# Design review: an antibody Fv against an EthD family reductase

The target is an EthD family reductase from Chloroflexota.

Target sequence: MHKLSILFESPENEQAFQLGWQKFLGLAEKMPGLRRETVSRVERVLFGKSEGELVLIHELLFDSKEALDAAMQSPEGQAAGTFLQSFTGGRVVLLLAEHMEAGAGDFRKNTLVTSPGASDAAANPGEPATTE

Starting Fv, numbered sequentially along each chain: VH: QVQLTESGPGLVAPSQSLSITCTVSGFSLTSNEVHWVRQPPGKGLEWLVVIWQDGDADYNSALKSRLSISKDNSKSQVFLKMNSLQTDDTAMYYCARLQRSSYWGQGTTLTVSS VL: DIELTQSPATLSVTPGDSVSLSCRASQSLESFLHWYQQKSHESPRLLIKYATQLESGIPSRFSGSGSGTDFTLSINSVETEDFGMYFCQQNPWGRSTFGGGTKLEIK

Predicted starting complex, target first:
């Protein structure tokens, strides 16, 4: 999967920001091929440097880079991007990223292959360790 | 100090290929994008392409079949190629940073003439 | 695709005149529009960002106004150094669109 990560910097007017962000949500959700969106409210910065203090992370997830590119070039994507820049005044960081994730059942543990004879040959087709 | 400097052949015959270089200083190509923009004599600005930090590019759709862009991060250089040159490709060619900034090179003139 | 239409194509004035240059968008930009100046034989220079925000180092005789689809660049008391080309621009997601430009020339 690929995503657009939108890192919002601290606004001068919180109420105006909330109204603008609600409108942006509506525009972004019209983007073709959008699969999932996530929102994270930043409570504190533990370490690092940015031009402005980050307060909100909004991520838009797509099946592929090509799907994300097509969405950004669509009329809906152009409207969303235009409004994003306008209501934030450019106080935003936009990142295009490959999205990879693992659930707790996928974490690397001392999980042995259940059969030693299957360590490489039993990888016929996709015979890795079973997952939960 | 952020600087961008274009260099190219100046004069090229029709049907030949353009190769122009943007040499940058005061910033890293691993952290910043570079755009190419051209301006025909007495006319407006036409955006051509952006190369991103990861080496991917977005092209002007009307010119995509003739354009390619690459870079060498260690040499701080961006390379623009354009194939099948015509006389209407005669222009000043600029490299620039435009994402949250406005840094432009001085431009290099390309003349396409037989 | 968003189109930016600038008018007039050419504006002939005497130094000291006050002028306004127009940029019209094919759809609402809200305030996401930038203005550039290009003097003869120079690279473009950013004047105004987000319709109204004067860039650092730009003289206060320049101002921007408008929102939605209609935008104006105003120059109060044109100076001889102000003659040249003026462009409006936007670049959502990194793909730039420029207006066709307005030439400000001496009458």
């Amino acid at each position: 999967m690929h995503k657009l990560s939108i890192l919002f910097e601290s606004p001068e007017n919180e109420q105006a920001f909330q109204l603008g962000w609600q409108k942006f949500l509506g525009l972004a959700e019209k983007m073709p091929g959008l699969r999932r969106e996530t929102v994270s409210r930043v409570e504190r910065v533990l370490f690092g440097k940015s031009e402005g203090e980050l307060v909100l992370i909004h991520e838009l997830l797509f099946d592929s880079k090509e799907a994300l590119d097509a969405a950004m070039q669509s009329p809906e994507g152009q409207a969303a991007g235009t409004f994003l820049q306008s209501f934030t005044g450019g106080r935003v960081v936009l990142l295009l990223a490959e999205h990879m994730e693992a659930g707790a059942g996928d974490f690397r543990k001392n999980t042995l292959v259940t059969s030693p004879g299957a360590s490489d040959a039993a990888a016929n087709p996709g015979e890795p360790a079973t997952t939960e | 100090q952020v600087q961008l400097t274009e260099s190219g052949p100046g004069l090229v015959a029709p049907s030949q290929s353009l190769s122009i270089t943007c040499t940058v200083s005061g910033f890293s190509l691993t952290s910043n994008e570079v755009h190419w923009v051209r301006q025909p004599p007495g006319k407006g600005l036409e955006w051509l392409v952006v190369i991103w930090q990861d080496g991917d590019a977005d092209y002007n759709s009307a010119l995509k079949s003739r354009l390619s862009i690459s870079k060498d991060n260690s040499k701080s250089q961006v390379f623009l190629k354009m194939n099948s040159l015509q006389t209407d490709d005669t222009a000043m060619y600029y490299c620039a940073r435009l994402q949250r900034s406005s840094y432009w090179g001085q431009g290099t003139t390309l003349t396409v003439s037989s | 695709d968003i189109e930016l239409t600038q008018s007039p194509a050419t504006l002939s004035v005497t130094p000291g005149d006050s002028v306004s240059l127009s940029c019209r968008a094919s759809q609402s930009l809200e305030s996401f529009l930038h203005w550039y100046q290009q003097k003869s034989h120079e690279s473009p220079r950013l004047l105004i960002k987000y319709a109204t925000q004067l860039e650092s180092g730009i003289p206060s005789r320049f101002s921007g106004s408008g929102s939605g689809t209609d935008f104006t660049l105003s120059i109060n008391s044109v100076e001889t150094e102000d003659f040249g080309m003026y462009f409006c621009q936007q670049n959502p997601w990194g793909r730039s669109t420029f207006g066709g430009g307005t030439k400000l020339e001496i009458k």

All structures and binding outcomes here are computed, and none has been tested experimentally.

## Mutant 1

Glutamine goes in place of heavy-chain Asp56 (CDR-H2), and asparagine in place of light-chain Tyr50 (CDR-L2). In the parent, Asp56 forms a salt bridge with target Lys65, while Tyr50 lies against target Gln85, Gly89 and Gly90, hydrogen bonding to Gln85 and the Gly90 backbone.

So changed, the binder is predicted to bind far less readily, and the parent stays. Gln56 has no lasting contact and Asn50 only grazes target Ser86. Losing either the charge pair or the ring could be responsible.

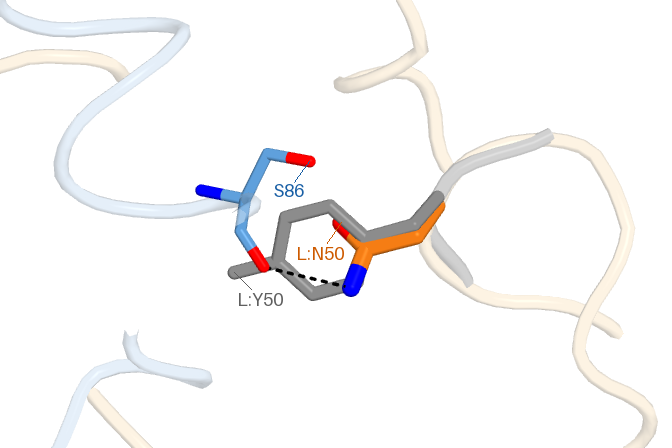
Asparagine in place of light-chain Tyr50 near target Ser86, with the old binder overlaid on the new pose (old side chain gray, new orange, target blue). In every panel, a dashed line is a polar contact in that particular model; only those that persist from model to model count as bonds in the text.

## Mutant 2

The light chain takes methionine in place of Leu29 (CDR-L1), which touches target Thr82, and arginine in place of Tyr50, which covers target Gln85, Gly89 and Gly90.

With these in place, predicted binding is far weaker than the parent's, and both are dropped. The complex cannot be modeled reliably, so contacts offer no explanation.

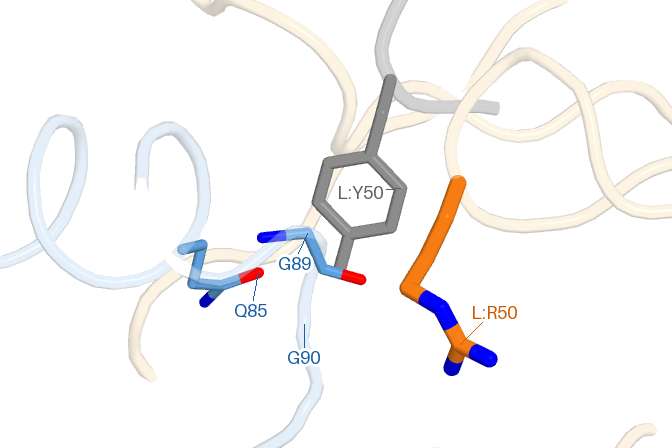
Arginine in place of light-chain Tyr50, with target Gln85, Gly89 and Gly90.

## Mutant 3

Leucine goes in place of heavy-chain Asp56, the partner of target Lys65, and histidine in place of light-chain Phe32 (CDR-L1), which rests on the target helix at Thr82, Gln85 and Ser86.

Placed in the parent, the pair shifts predicted binding unfavorably and is discarded. His32 keeps the same neighbors, but Leu56 makes no stable contact. The lost salt bridge is a plausible cost, though the more polar ring may contribute.

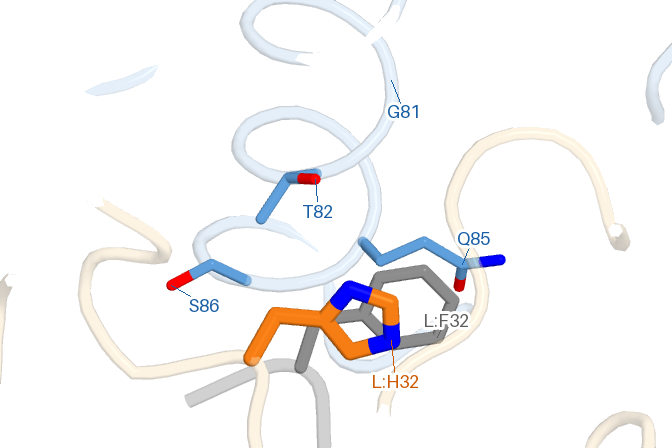
Histidine in place of light-chain Phe32, with target Gly81, Thr82, Gln85 and Ser86.

## Mutant 4

The light chain takes methionine in place of Glu30 (CDR-L1) and lysine in place of Arg95 (CDR-L3). Glu30 pairs with target Lys23 and touches target Phe83 and Ser86; Arg95 leans on target Gln73.

The binder is now expected to bind less readily, so neither is kept. Met30 retains only target Phe83, Lys95 finds no steady partner, and light-chain Trp93 loses target Leu84. These losses may outweigh the new backbone hydrogen bonds between CDR-L1 and target Ser86.

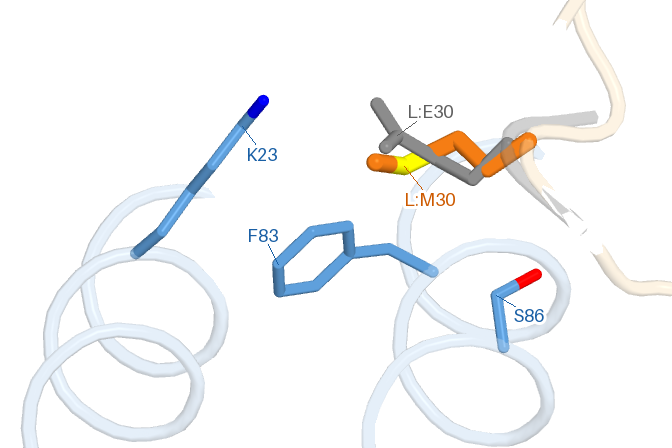
Methionine in place of light-chain Glu30, with target Lys23, Phe83 and Ser86.

## Mutant 5

Valine goes in place of light-chain Phe32, whose ring meets target Thr82, Gln85 and Ser86.

With valine there, predicted binding is about the same, and the parent stays. Val32 still reaches target Gln85 and Ser86, suggesting that the ring is dispensable. Salt bridges to target Glu9 and Lys23 disappear, perhaps offset by light-chain Glu30 meeting target Thr82 and light-chain Gln53 bonding to the target Gly89 backbone.

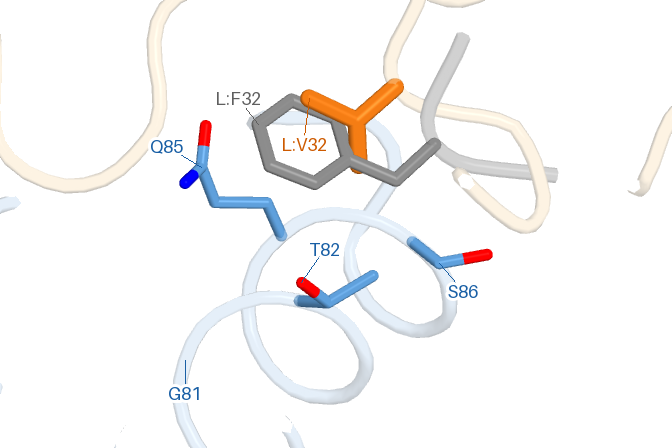
Valine in place of light-chain Phe32, with target Gly81, Thr82, Gln85 and Ser86.

## Mutant 6

Valine in place of light-chain Phe32 returns, now with threonine in place of the adjacent Ser31. Both old residues contact the target helix, Ser31 through backbone and side-chain hydrogen bonds to target Ser86.

Together they shift predicted binding favorably, and this mutant becomes the parent. Thr31 keeps both bonds, Val32 touches target Thr82, Gln85 and Ser86, and light-chain Glu30 gains a hydrogen bond to that serine. The salt bridges to target Glu9 and Lys23 are again lost. Only Thr31 distinguishes this from mutant 5, so it appears to help alongside Val32, perhaps because its branched side chain steadies the loop.

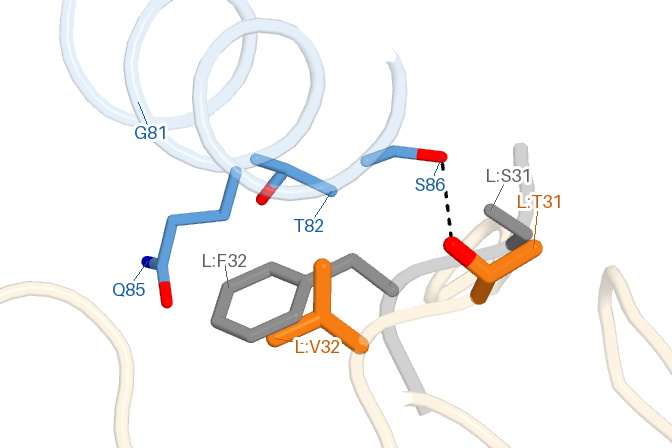
Threonine and valine in place of light-chain Ser31 and Phe32, with target Gly81, Thr82, Gln85 and Ser86.

## Mutant 7

The light chain takes serine in place of Thr31, which bonds to target Ser86, and alanine in place of Pro92 (CDR-L3), which only brushes target Gln78.

Carrying both, the binder is predicted to bind far less readily, and the parent stands. Ser31 keeps the hydrogen bonds and Ala92 skims target Gln78 and Gln85, so contacts do not explain the drop. Both replacements may make their loops more flexible.

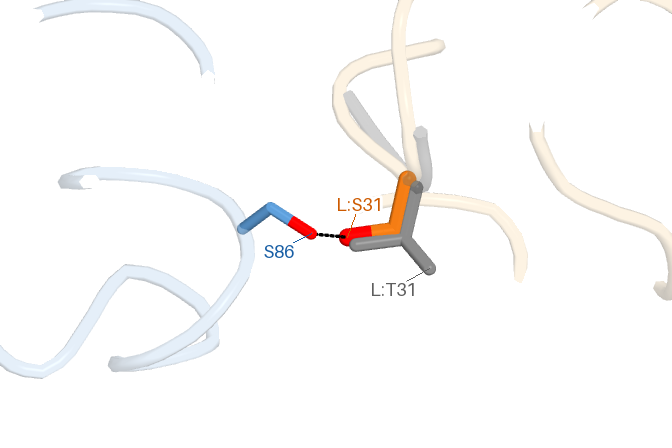
Serine in place of light-chain Thr31, with target Ser86.

## Mutant 8

Valine goes in place of light-chain Pro92, which makes only glancing contact with target Gln78.

With it in place, modeled binding is stronger, and this mutant becomes the parent. Val92 sits against target Gly81 and Thr82, while light-chain Asn91 and the Trp93 backbone gain hydrogen bonds to target Gln85. Glycine leaves a shallow hollow on a helix, which valine probably fills.

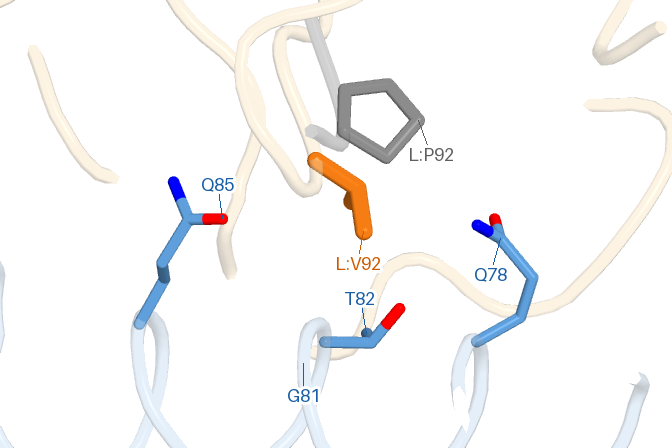
Valine in place of light-chain Pro92, with target Gln78, Gly81, Thr82 and Gln85.

## Mutant 9

Glutamate goes in place of heavy-chain Asp56, which lies against target Lys65 in a salt bridge.

The replacement leaves predicted binding about where it was and is not adopted. Glu56 hardly reaches the lysine. Keeping a negative charge nearby may be enough, or this bridge may contribute little.

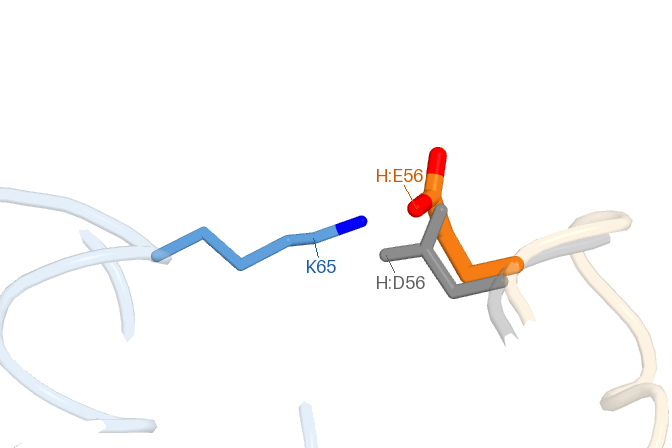
Glutamate in place of heavy-chain Asp56, with target Lys65.

## Mutant 10

Tyrosine goes in place of heavy-chain Arg100 (CDR-H3), which forms a salt bridge with target Glu9 in the current parent.

The binder is expected to bind much as before, and the parent stays. Tyr100 makes no persistent contact, which suggests that the bridge adds little net benefit.

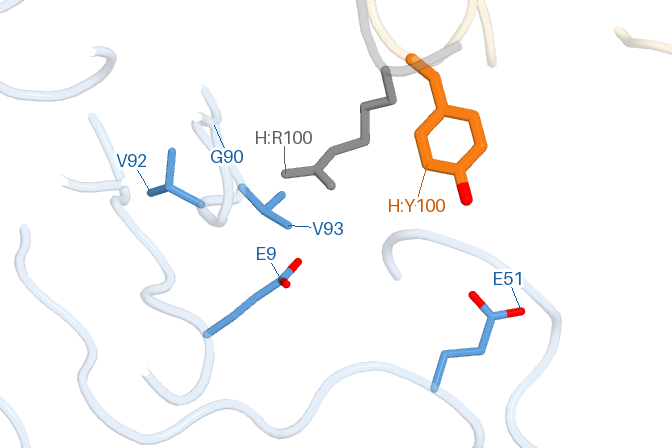
Tyrosine in place of heavy-chain Arg100, with target Glu9, Glu51, Gly90, Val92 and Val93.

## Mutant 11

The light chain takes phenylalanine in place of Glu30, which lies along target Thr82, Phe83 and Ser86, and serine in place of Gln53 (CDR-L2), which hydrogen bonds to the target Gly89 backbone.

With both present, computed binding is far weaker, and neither is kept. Phe30 touches the same residues, but Ser53 loses contact, and light-chain Asn91 and Trp93 lose their bonds to target Gln85. Serine may be too short, or the bulky ring may displace the loops.

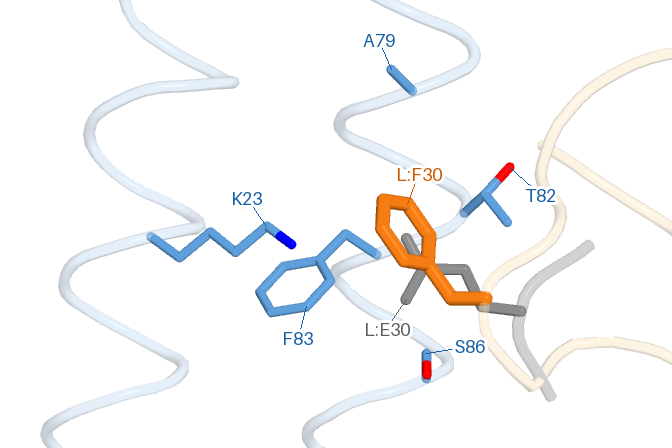
Phenylalanine in place of light-chain Glu30, with target Lys23, Ala79, Thr82, Phe83 and Ser86.

## Mutant 12

Glutamate goes in place of light-chain Tyr50, which spans target Gln85, Gly89 and Gly90.

On its own, it shifts predicted binding very unfavorably and is dropped. Glu50 reaches the glycines but loses Gln85. A broad ring probably suits this junction of helix and loop better than a carboxylate, which must shed water without gaining a salt bridge.

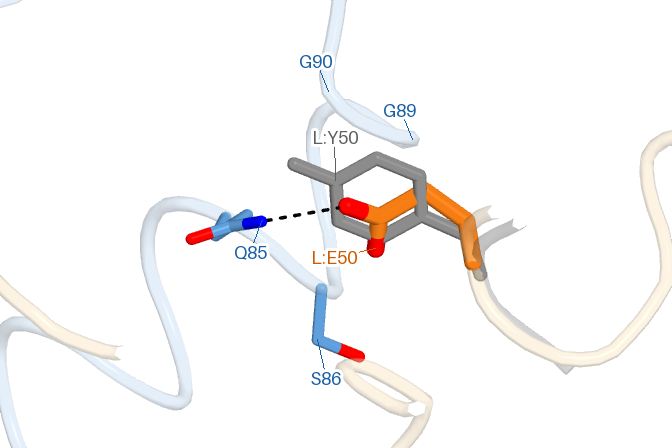
Glutamate in place of light-chain Tyr50, with target Gln85, Ser86, Gly89 and Gly90.

## Mutant 13

Tyrosine goes in place of heavy-chain Arg100, the partner of target Glu9, and serine in place of light-chain Val92, which covers target Gly81 and Thr82.

The binder is now predicted to bind far less readily, so the parent remains. Tyr100 grazes target Val93. Ser92 trades valine's packing for a hydrogen bond to target Gln78, and its neighbors lose their bonds to target Gln85. Since Tyr100 alone is neutral, serine is the likely cause.

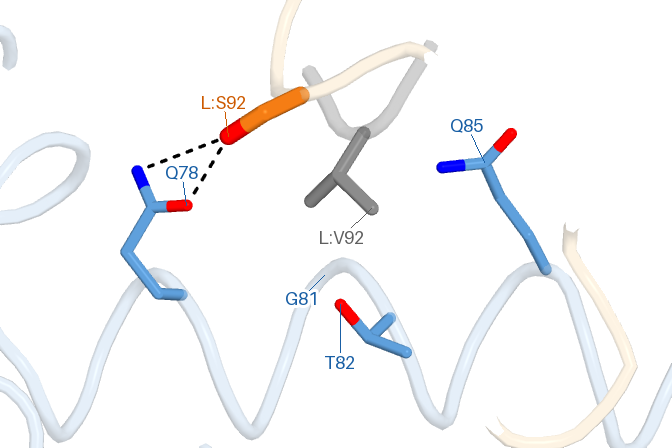
Serine in place of light-chain Val92, with target Gln78, Gly81, Thr82 and Gln85.

## Mutant 14

Aspartate goes in place of heavy-chain Gln99 (CDR-H3), which has no regular target contact, and leucine in place of light-chain Val32, which touches target Thr82, Gln85 and Ser86.

With these in place, predicted binding is stronger, and both are carried forward. Leu32 rests on target Gln85, and the backbones of light-chain Leu29 and Leu32 bond to target Ser86, although light-chain Thr31 and Asn91 lose side-chain hydrogen bonds. Asp99 also lacks a steady contact. A better seated CDR-L1 may explain the gain, but an indirect effect of Asp99 cannot be excluded.

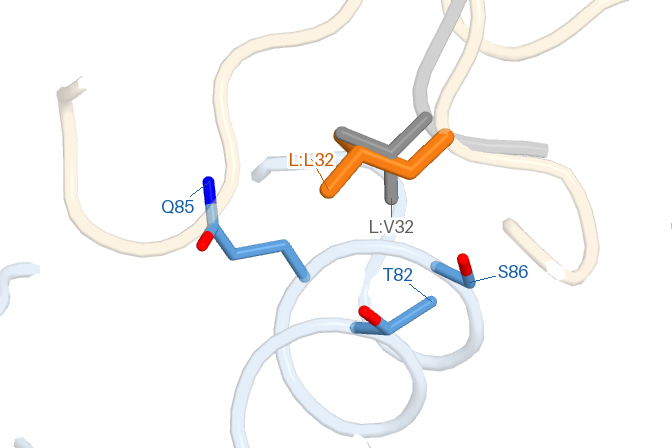
Leucine in place of light-chain Val32, with target Thr82, Gln85 and Ser86.

## Mutant 15

The light chain takes serine in place of Leu32, which contacts target Gln85 and Ser86, and phenylalanine in place of Val92, now against target Gln78, Gly81 and Thr82.

Placed in the parent, they shift modeled binding very unfavorably and are discarded. Ser32 bonds to the backbones of target Thr82 and Ser86, while Phe92 retains only target Gln78. The backbone bonds from CDR-L3 to target Gln85 vanish. Phenylalanine may be too large for the hollow, or serine too small to replace leucine's packing.

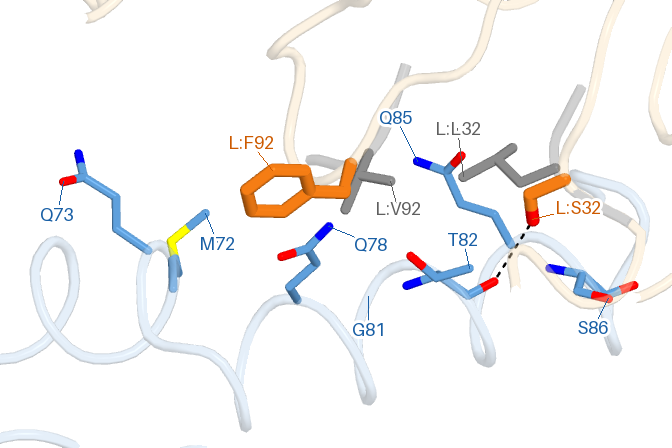
Serine and phenylalanine in place of light-chain Leu32 and Val92, with target residues including Gln78, Gly81, Thr82, Gln85 and Ser86.

## The best design

Mutant 14 is the best overall, with a confidently modeled interface and predicted binding far stronger than the starting design's. It carries heavy-chain Asp99 and light-chain Thr31, Leu32 and Val92.

Final sequence: VH: QVQLTESGPGLVAPSQSLSITCTVSGFSLTSNEVHWVRQPPGKGLEWLVVIWQDGDADYNSALKSRLSISKDNSKSQVFLKMNSLQTDDTAMYYCARLDRSSYWGQGTTLTVSS VL: DIELTQSPATLSVTPGDSVSLSCRASQSLETLLHWYQQKSHESPRLLIKYATQLESGIPSRFSGSGSGTDFTLSINSVETEDFGMYFCQQNVWGRSTFGGGTKLEIK

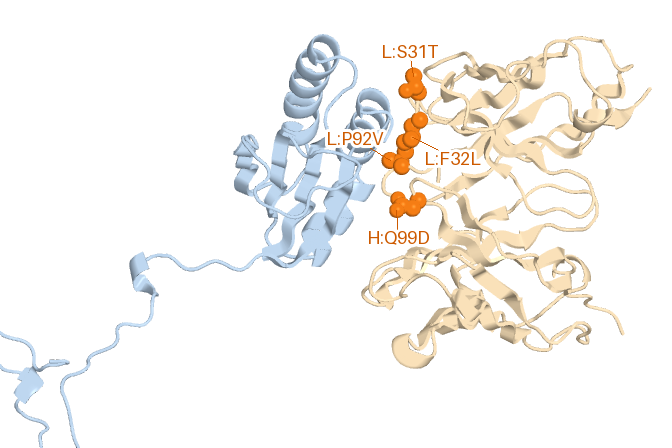
The final complex, with the target pale blue, the binder pale orange and side chains that differ from the start as orange spheres.

## What this target wants

The predictions favor a light chain fitted closely to the target helix from Gly77 to Ser86, with backbone hydrogen bonds to target Gln85 and Ser86. On the light chain, they favor a compact, branched valine at 92, threonine at 31, an aliphatic residue at 32 and tyrosine at 50. Light-chain Trp93 lies among target Leu4, Met72, Leu84 and Leu94 and looks like a hydrophobic anchor, though no mutant tests it.

The heavy chain supplies salt bridges, from Asp54 and Asp56 to target Lys65 and from Arg100 to target Glu9. The models accept either acidic residue at 56 and tolerate tyrosine at 100.

The predictions argue against glutamate at light-chain 50 and serine at light-chain 92. Mutants with other replacements for Tyr50, with alanine or phenylalanine at 92, without light-chain Glu30 or with an uncharged heavy-chain 56 also fare worse, though each carries a second replacement. Overall, the models favor preserving snug packing on the helix over preserving every salt bridge.